# A minibinder against a halobacterial 4'-phosphopantetheinyl transferase domain

The target was a 4'-phosphopantetheinyl transferase domain-containing protein from Halobacteria.

Target sequence: MTMREEGTSDGDAGGNTADTVDSVTFTDAKPRTGLSSDSSPVVRHGIDLVSIERIASLLAEFGESFRDRAFTKSERAYCDRQGTPAQHYAARWAAKEAFCKTLDAASPAIPLDSVAVVRKRADPHLRLEPPATEAFGRMLARRNVSPETVELAVSLSHDKDAGYAIGSVTVFSIDSSLDE

Starting binder sequence: MKLTKEFLNDKDFRERLEILFSLFLANEKDKKIFEENKEKMIKRALELLLKKQENGEHILQHEVVLEVWREFKKKS

Co-folded model of the target and the binder:
Amino acid sequence: MTMREEGTSDGDAGGNTADTVDSVTFTDAKPRTGLSSDSSPVVRHGIDLVSIERIASLLAEFGESFRDRAFTKSERAYCDRQGTPAQHYAARWAAKEAFCKTLDAASPAIPLDSVAVVRKRADPHLRLEPPATEAFGRMLARRNVSPETVELAVSLSHDKDAGYAIGSVTVFSIDSSLDE
Amino acid sequence: MKLTKEFLNDKDFRERLEILFSLFLANEKDKKIFEENKEKMIKRALELLLKKQENGEHILQHEVVLEVWREFKKKS
Repeated sequence: MTMREEGTSDGDAGGNTADTVDSVTFTDAKPRTGLSSDSSPVVRHGIDLVSIERIASLLAEFGESFRDRAFTKSERAYCDRQGTPAQHYAARWAAKEAFCKTLDAASPAIPLDSVAVVRKRADPHLRLEPPATEAFGRMLARRNVSPETVELAVSLSHDKDAGYAIGSVTVFSIDSSLDE
Repeated sequence: MKLTKEFLNDKDFRERLEILFSLFLANEKDKKIFEENKEKMIKRALELLLKKQENGEHILQHEVVLEVWREFKKKS
């Protein structure tokens, strides 16, 4: 069963004030302790830190080509609506790089625009498109993790004064398939 | 993951670098410069990454890739 429909979100790209969302609470998350086994709820974890000034420089120097290749249309629409777009772009960059770090060494490289940070009622979620979906699914299969039990938790934040944005992604498996 | 010189021939590492370089190719002239110099640019990027790893520096691959891109764009 190689179904890739883990998300139920339609990509709520509405204009919320998402710069106030610093993290997603992950009540069942456990620290990653190594390679996953069937008994471990945490499969992989990734974190990334990026300079807001660096992202601002890229946006200024490369304009549309950078946006088109690193961000989805919905991400660009959200970020460009904000008063200071660069920090929101940087946070999404960091979140998506954090996702890439959850892929293992056997996973192929993926374009950043195949991963999107989307909002559902102000909460950040990740939406994957090909080839990200295939790379992720193959990684789960190598680890004997059923994709229907998998959740992705994403958190992102930025600090204007410190000049950085951070993204964190946890891949975890909840065995909710037990017969009831 | 620890980088080594053998990563020059690692398919996934090379594809990662090509994806990163593509972020900075704004037009067809840039794409041509990249295609004409791809092997040299990948090799140069790996050299810089290995130096940063050796020095214990924080490694941001996209920063190294951008530095290499700017080097080769200036030459053209």

Every structure and effect described here came from a computed prediction of the interface, and none was measured.

## The salt bridges to target E61 and E97

The first round made the substitution R70→D in the binder's helix 4, where the arginine formed a salt bridge with the target's E61. The model said this weakened the interface. It could not place the variant with confidence, but the likely cause was charge reversal, which would swap an attractive pair for neighbouring carboxylates. The starting sequence remained the working design.

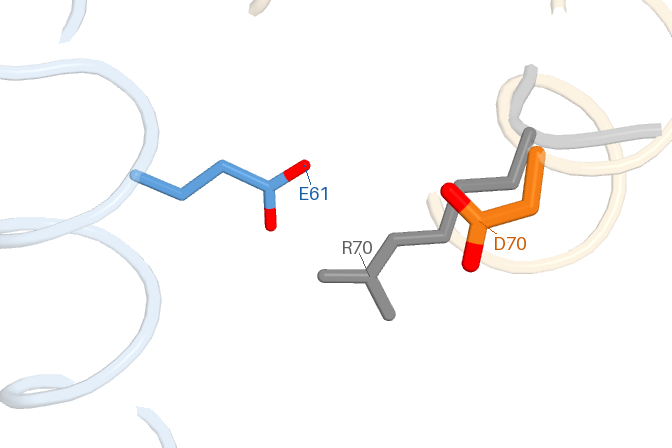
R70→D laid onto the earlier pose beside target E61, with the old side chain in gray, the new one in orange and the target in blue. In every panel, a dashed line is a polar contact in that particular model; a bond that most other predictions lack is treated as absent in the text.

Next came R16→Y in helix 2, where the arginine paired with target E97 and rested against A109. The variant behaved as a poorer binder in the prediction and was dropped. No reliable pose emerged, though a neutral, rigid tyrosine could hardly have replaced the arginine's ion pair.

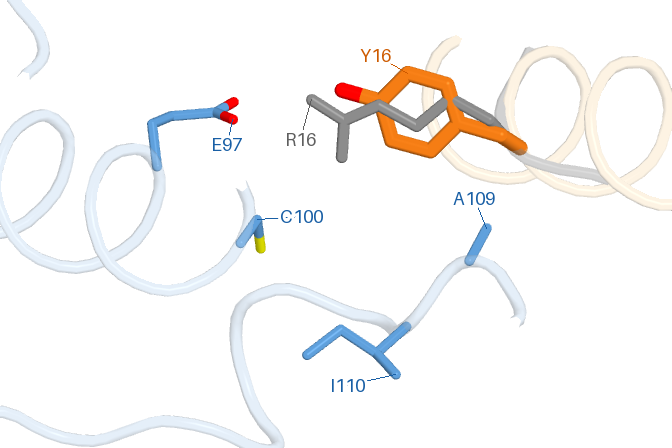
R16→Y laid onto the earlier pose, with target E97, C100, A109 and I110.

R16→L replaced the same arginine, the partner of target E97 and A109, with an aliphatic side chain. Put simply, the binder was predicted to stick less tightly, and R16 stayed. The pose was again uncertain. Since neither an aromatic nor an aliphatic residue had served, hydrophobic contact probably could not make up for the lost charge.

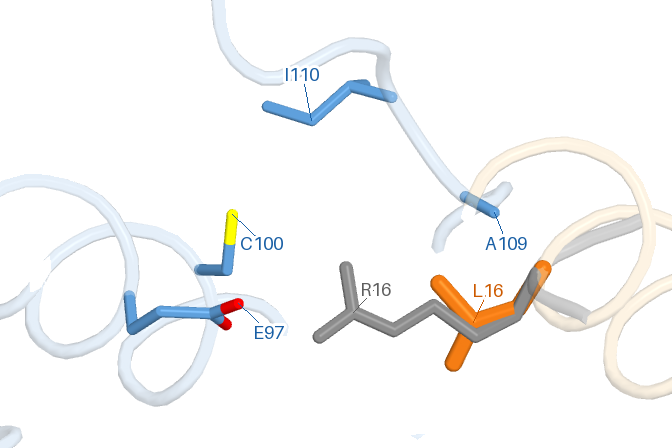
R16→L superposed on the earlier pose, among target E97, C100, A109 and I110.

## Along the binder's helix 2

F24→Y added a hydroxyl to a binder ring that lay against target L58 and F62. The model rated the interface about the same, and the working design kept phenylalanine. The tyrosine still met F62 but no longer L58, and the backbone hydrogen bond from binder L25 to target R69 was gone. Keeping an aromatic ring against F62 may have been enough to make those losses tolerable.

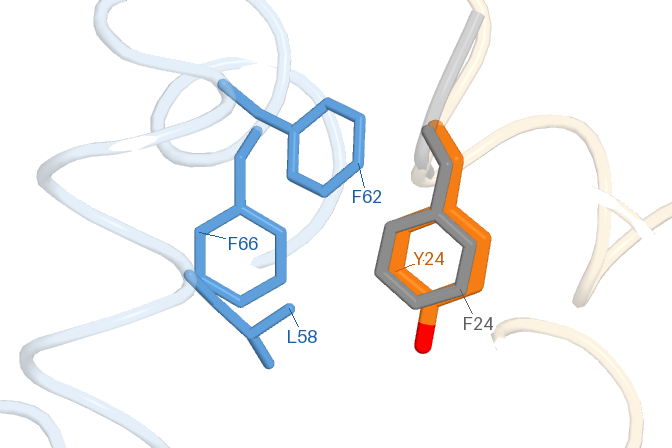
F24→Y with target L58, F62 and F66.

I19→A shortened a binder side chain that nestled against A109, I110 and P111 in a target loop. This variant came out as a weaker predicted binder and was set aside. Its placement was too uncertain to read contacts from, but a lone methyl group presumably could not cover the nonpolar surface that isoleucine had buried.

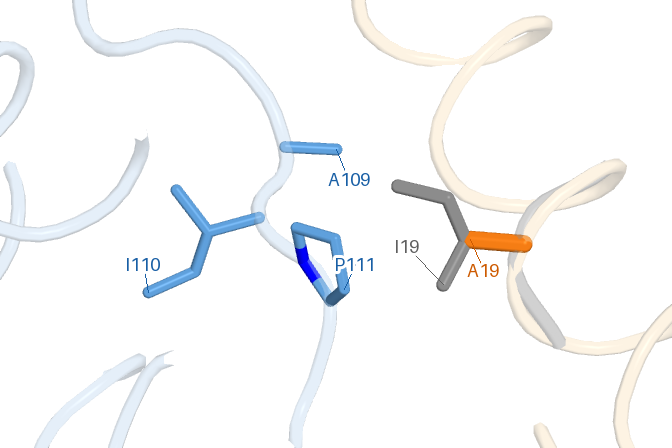
I19→A laid onto the earlier pose, next to target A109, I110 and P111.

D12→Y changed a binder aspartate that only grazed the same target loop, from A105 to A109. The binder was now expected to hold on more tightly, and this variant became the working design. The tyrosine lay against target A106, S107 and P108. Small residues and proline offer a good resting surface for an aromatic ring, so the gain plausibly came from turning a marginal contact into real packing.

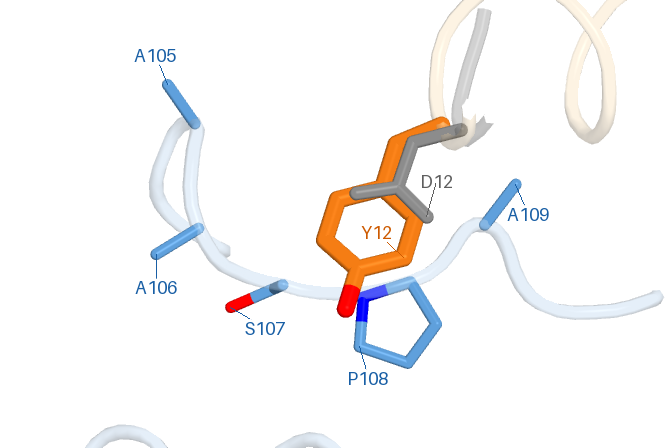
D12→Y alongside the target loop from A105 to A109.

With Y12 in place, E15→D shortened a binder glutamate that hydrogen-bonded to the backbone of target A109. According to the model, the interface weakened, so E15 was retained. The aspartate made only glancing contact with A109 and lacked the hydrogen bond. The charge was unchanged, which pointed to reach as the problem.

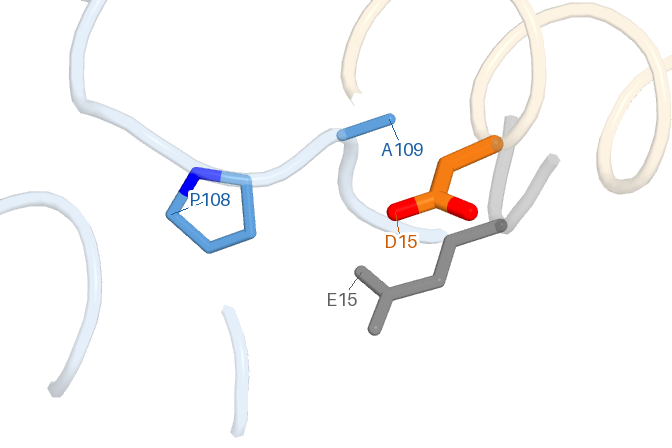
E15→D with target P108 and A109.

The following round returned to the binder phenylalanine that sat on target L58 and F62, this time with F24→V. The variant was predicted to be a far poorer binder and was discarded. There was no trustworthy pose to inspect. Given that tyrosine had been tolerated, the site seemed to need a large, probably aromatic side chain. Valine is short, and its β-branching also suits a helix poorly.

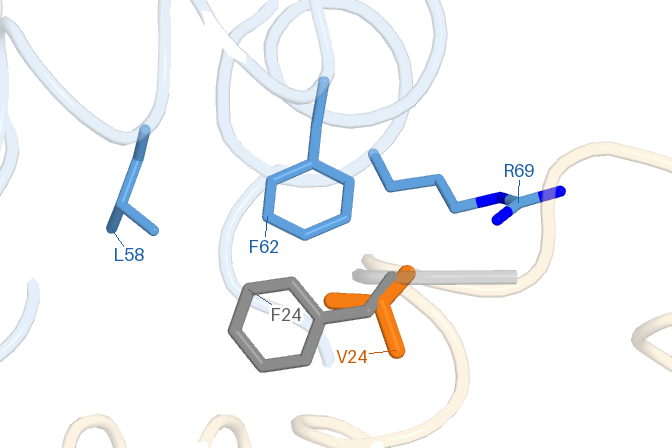
F24→V superposed on the earlier pose, with target L58, F62 and R69.

## Helix 4 against target R54 and W93

E63→F replaced a binder glutamate that both leaned on target R54 and formed a salt bridge with it. In short, the modelled binder stuck much less tightly, and E63 was kept. The phenylalanine touched target R54 and L58, but the pose shifted, and binder K31 no longer sat near the like-charged target R69. Neither the new packing nor that separation evidently made up for losing the ion pair and disturbing the fit.

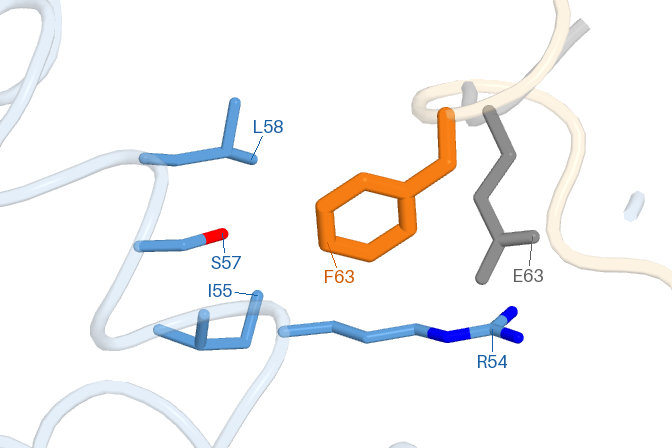
E63→F among target R54, I55, S57 and L58.

Next door in the binder, H62→Q replaced a histidine that lay against target W93. The model reported a weaker interface, and the histidine stayed. Glutamine still touched W93, so the contacts alone did not explain the result. A flat imidazole may simply fit against the indole better than a flexible amide does.

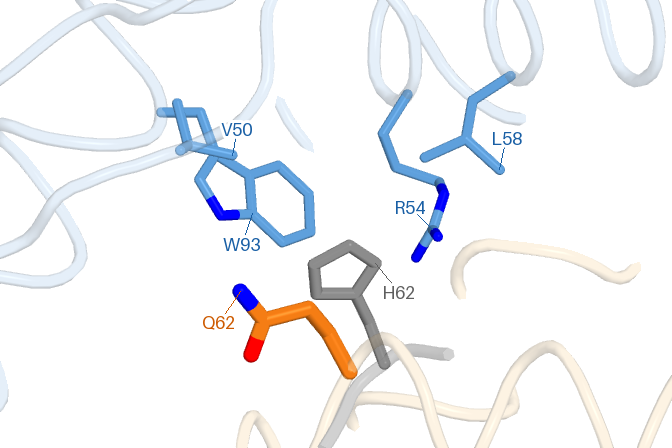
H62→Q with target W93, V50, R54 and L58.

## The hydrogen bonds to target A109 and R69

E15→K reversed the charge of the binder glutamate that bonded to the backbone of target A109. In the prediction this variant behaved as a compromised binder, and it was not carried forward. The lysine rested on A109 without a hydrogen bond, although binder Y12 gained one to the backbone of target A106. Together with the aspartate result, this suggested that position 15 needed both length and a hydrogen-bond acceptor, and lysine supplied only the length.

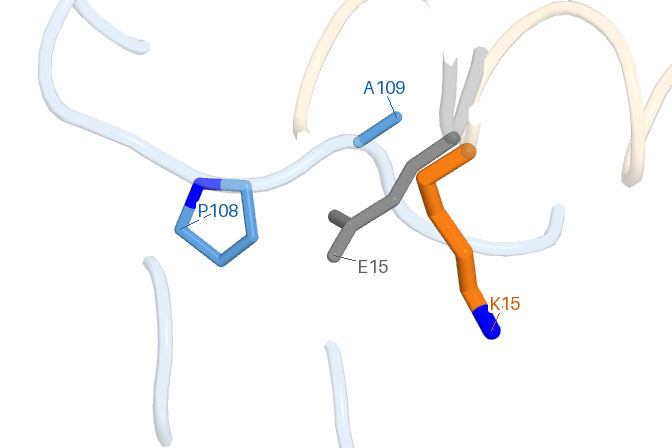
E15→K beside target P108 and A109.

S22→N altered a residue in the binder's helix 2 that made a backbone hydrogen bond to target R69. The predicted grip loosened, so serine remained. Asparagine preserved that bond, leaving no obvious explanation in the contacts. Its extra bulk may have been awkward where the chains approached so closely.

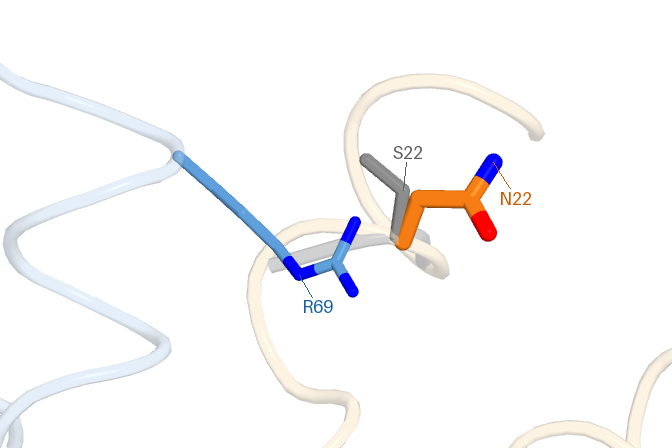
S22→N with target R69.

## The binder's loops

A26→M lengthened a residue in the binder loop after helix 2, where alanine had just brushed target S65 and R69. The model said the substitution strengthened the interface, and M26 joined Y12 in the working design. The methionine reached target F62, which binder F24 and L66 already contacted. Its long, flexible side chain probably extended that hydrophobic cluster and buried more of the ring.

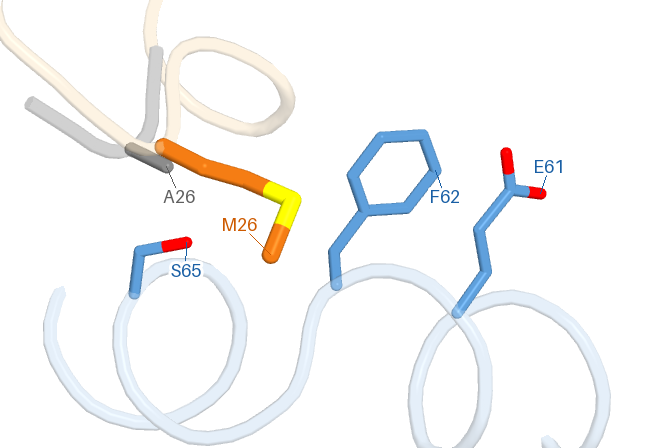
A26→M with target E61, F62 and S65.

L60→W came in the binder loop leading into helix 4, where leucine scarcely reached target L49. The variant behaved as an improved binder in the model, and W60 was carried forward too. The tryptophan hydrogen-bonded to the backbone of L49 and lay against V50 and Y164, all in target strands. The indole likely suited this spot because it combines a broad nonpolar face with an NH donor, which the leucine side chain lacks.

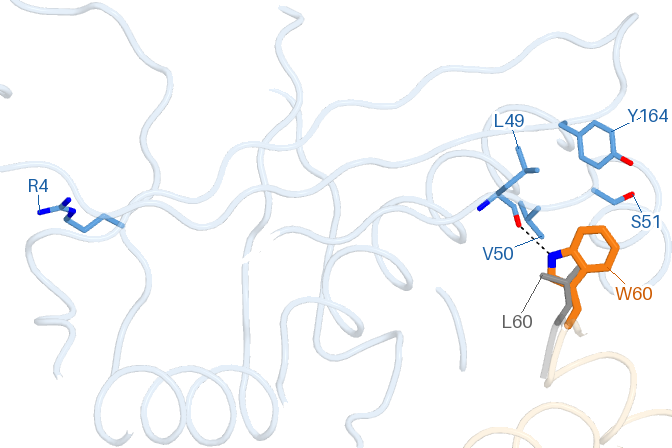
L60→W with target L49, V50, S51 and Y164.

## The contact with target E97

R16→K exchanged one positive residue for another at the binder's salt bridge to target E97. Put simply, the binder was predicted to stick less tightly, and arginine was retained. Lysine still formed the salt bridge, so the loss of a contact could not account for this. Taken with the tyrosine and leucine results, it suggested that the site favored the guanidinium group itself, with its longer reach and broader hydrogen bonding as well as its charge.

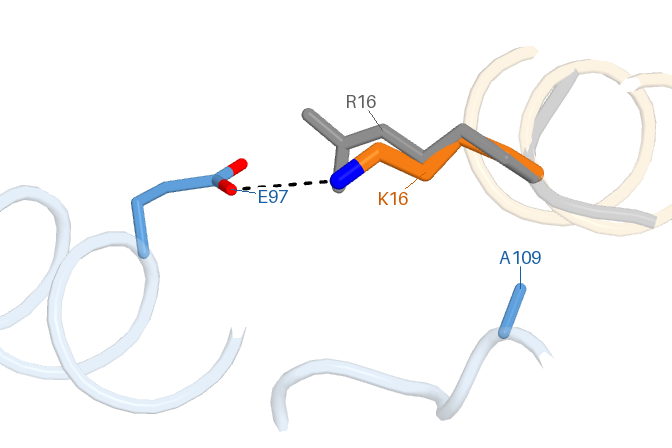
R16→K with target E97 and A109.

## The interface as a whole

The best design carried D12→Y, A26→M and L60→W. It was predicted to bind far better than the starting sequence, and its interface was modelled with confidence.

Final binder sequence: MKLTKEFLNDKYFRERLEILFSLFLMNEKDKKIFEENKEKMIKRALELLLKKQENGEHIWQHEVVLEVWREFKKKS

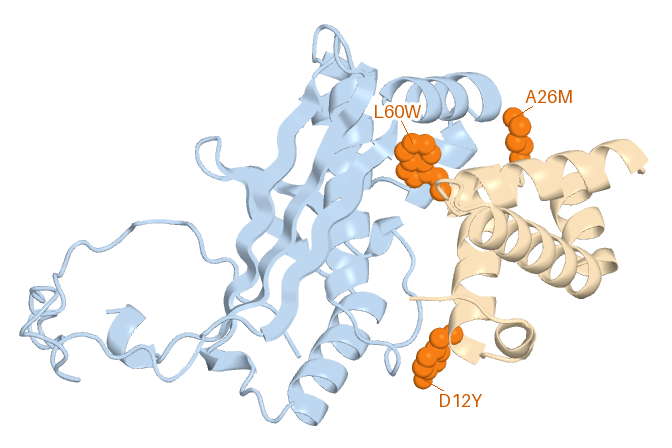
The final complex, with the target in pale blue, the binder in pale orange and the side chains that differ from the start as orange spheres.

The predictions favored a binder that covered the target's nonpolar helical surface with substantial side chains. Binder L23 sat among target F66, R69, A70 and W93, and binder L66 met target F62, though neither position was varied. Binder position 24 did best with an aromatic ring against target F62, position 26 with methionine reaching the same residue, and position 62 with histidine against target W93. Along the target loop from A106 to P111, the preferred binder residues were tyrosine at 12, glutamate at 15 and isoleucine at 19, while tryptophan at 60 engaged the target's strands.

Around that packing, the predictions favored binder arginines at 16 and 70, facing target E97 and E61. They also preferred serine at binder position 22, which like L25 made a backbone hydrogen bond to target R69. Glutamate was much preferred to phenylalanine at binder position 63, although in the final model it touched target R54 without the salt bridge.

The changes to avoid were shrinking the binder's hydrophobic anchors and removing or reversing its paired charges. Even conservative swaps at established polar contacts lowered predicted binding. Every predicted gain came from a position that had hardly touched the target, where a larger aromatic or nonpolar side chain could reach a nearby surface while the existing anchors stayed in place.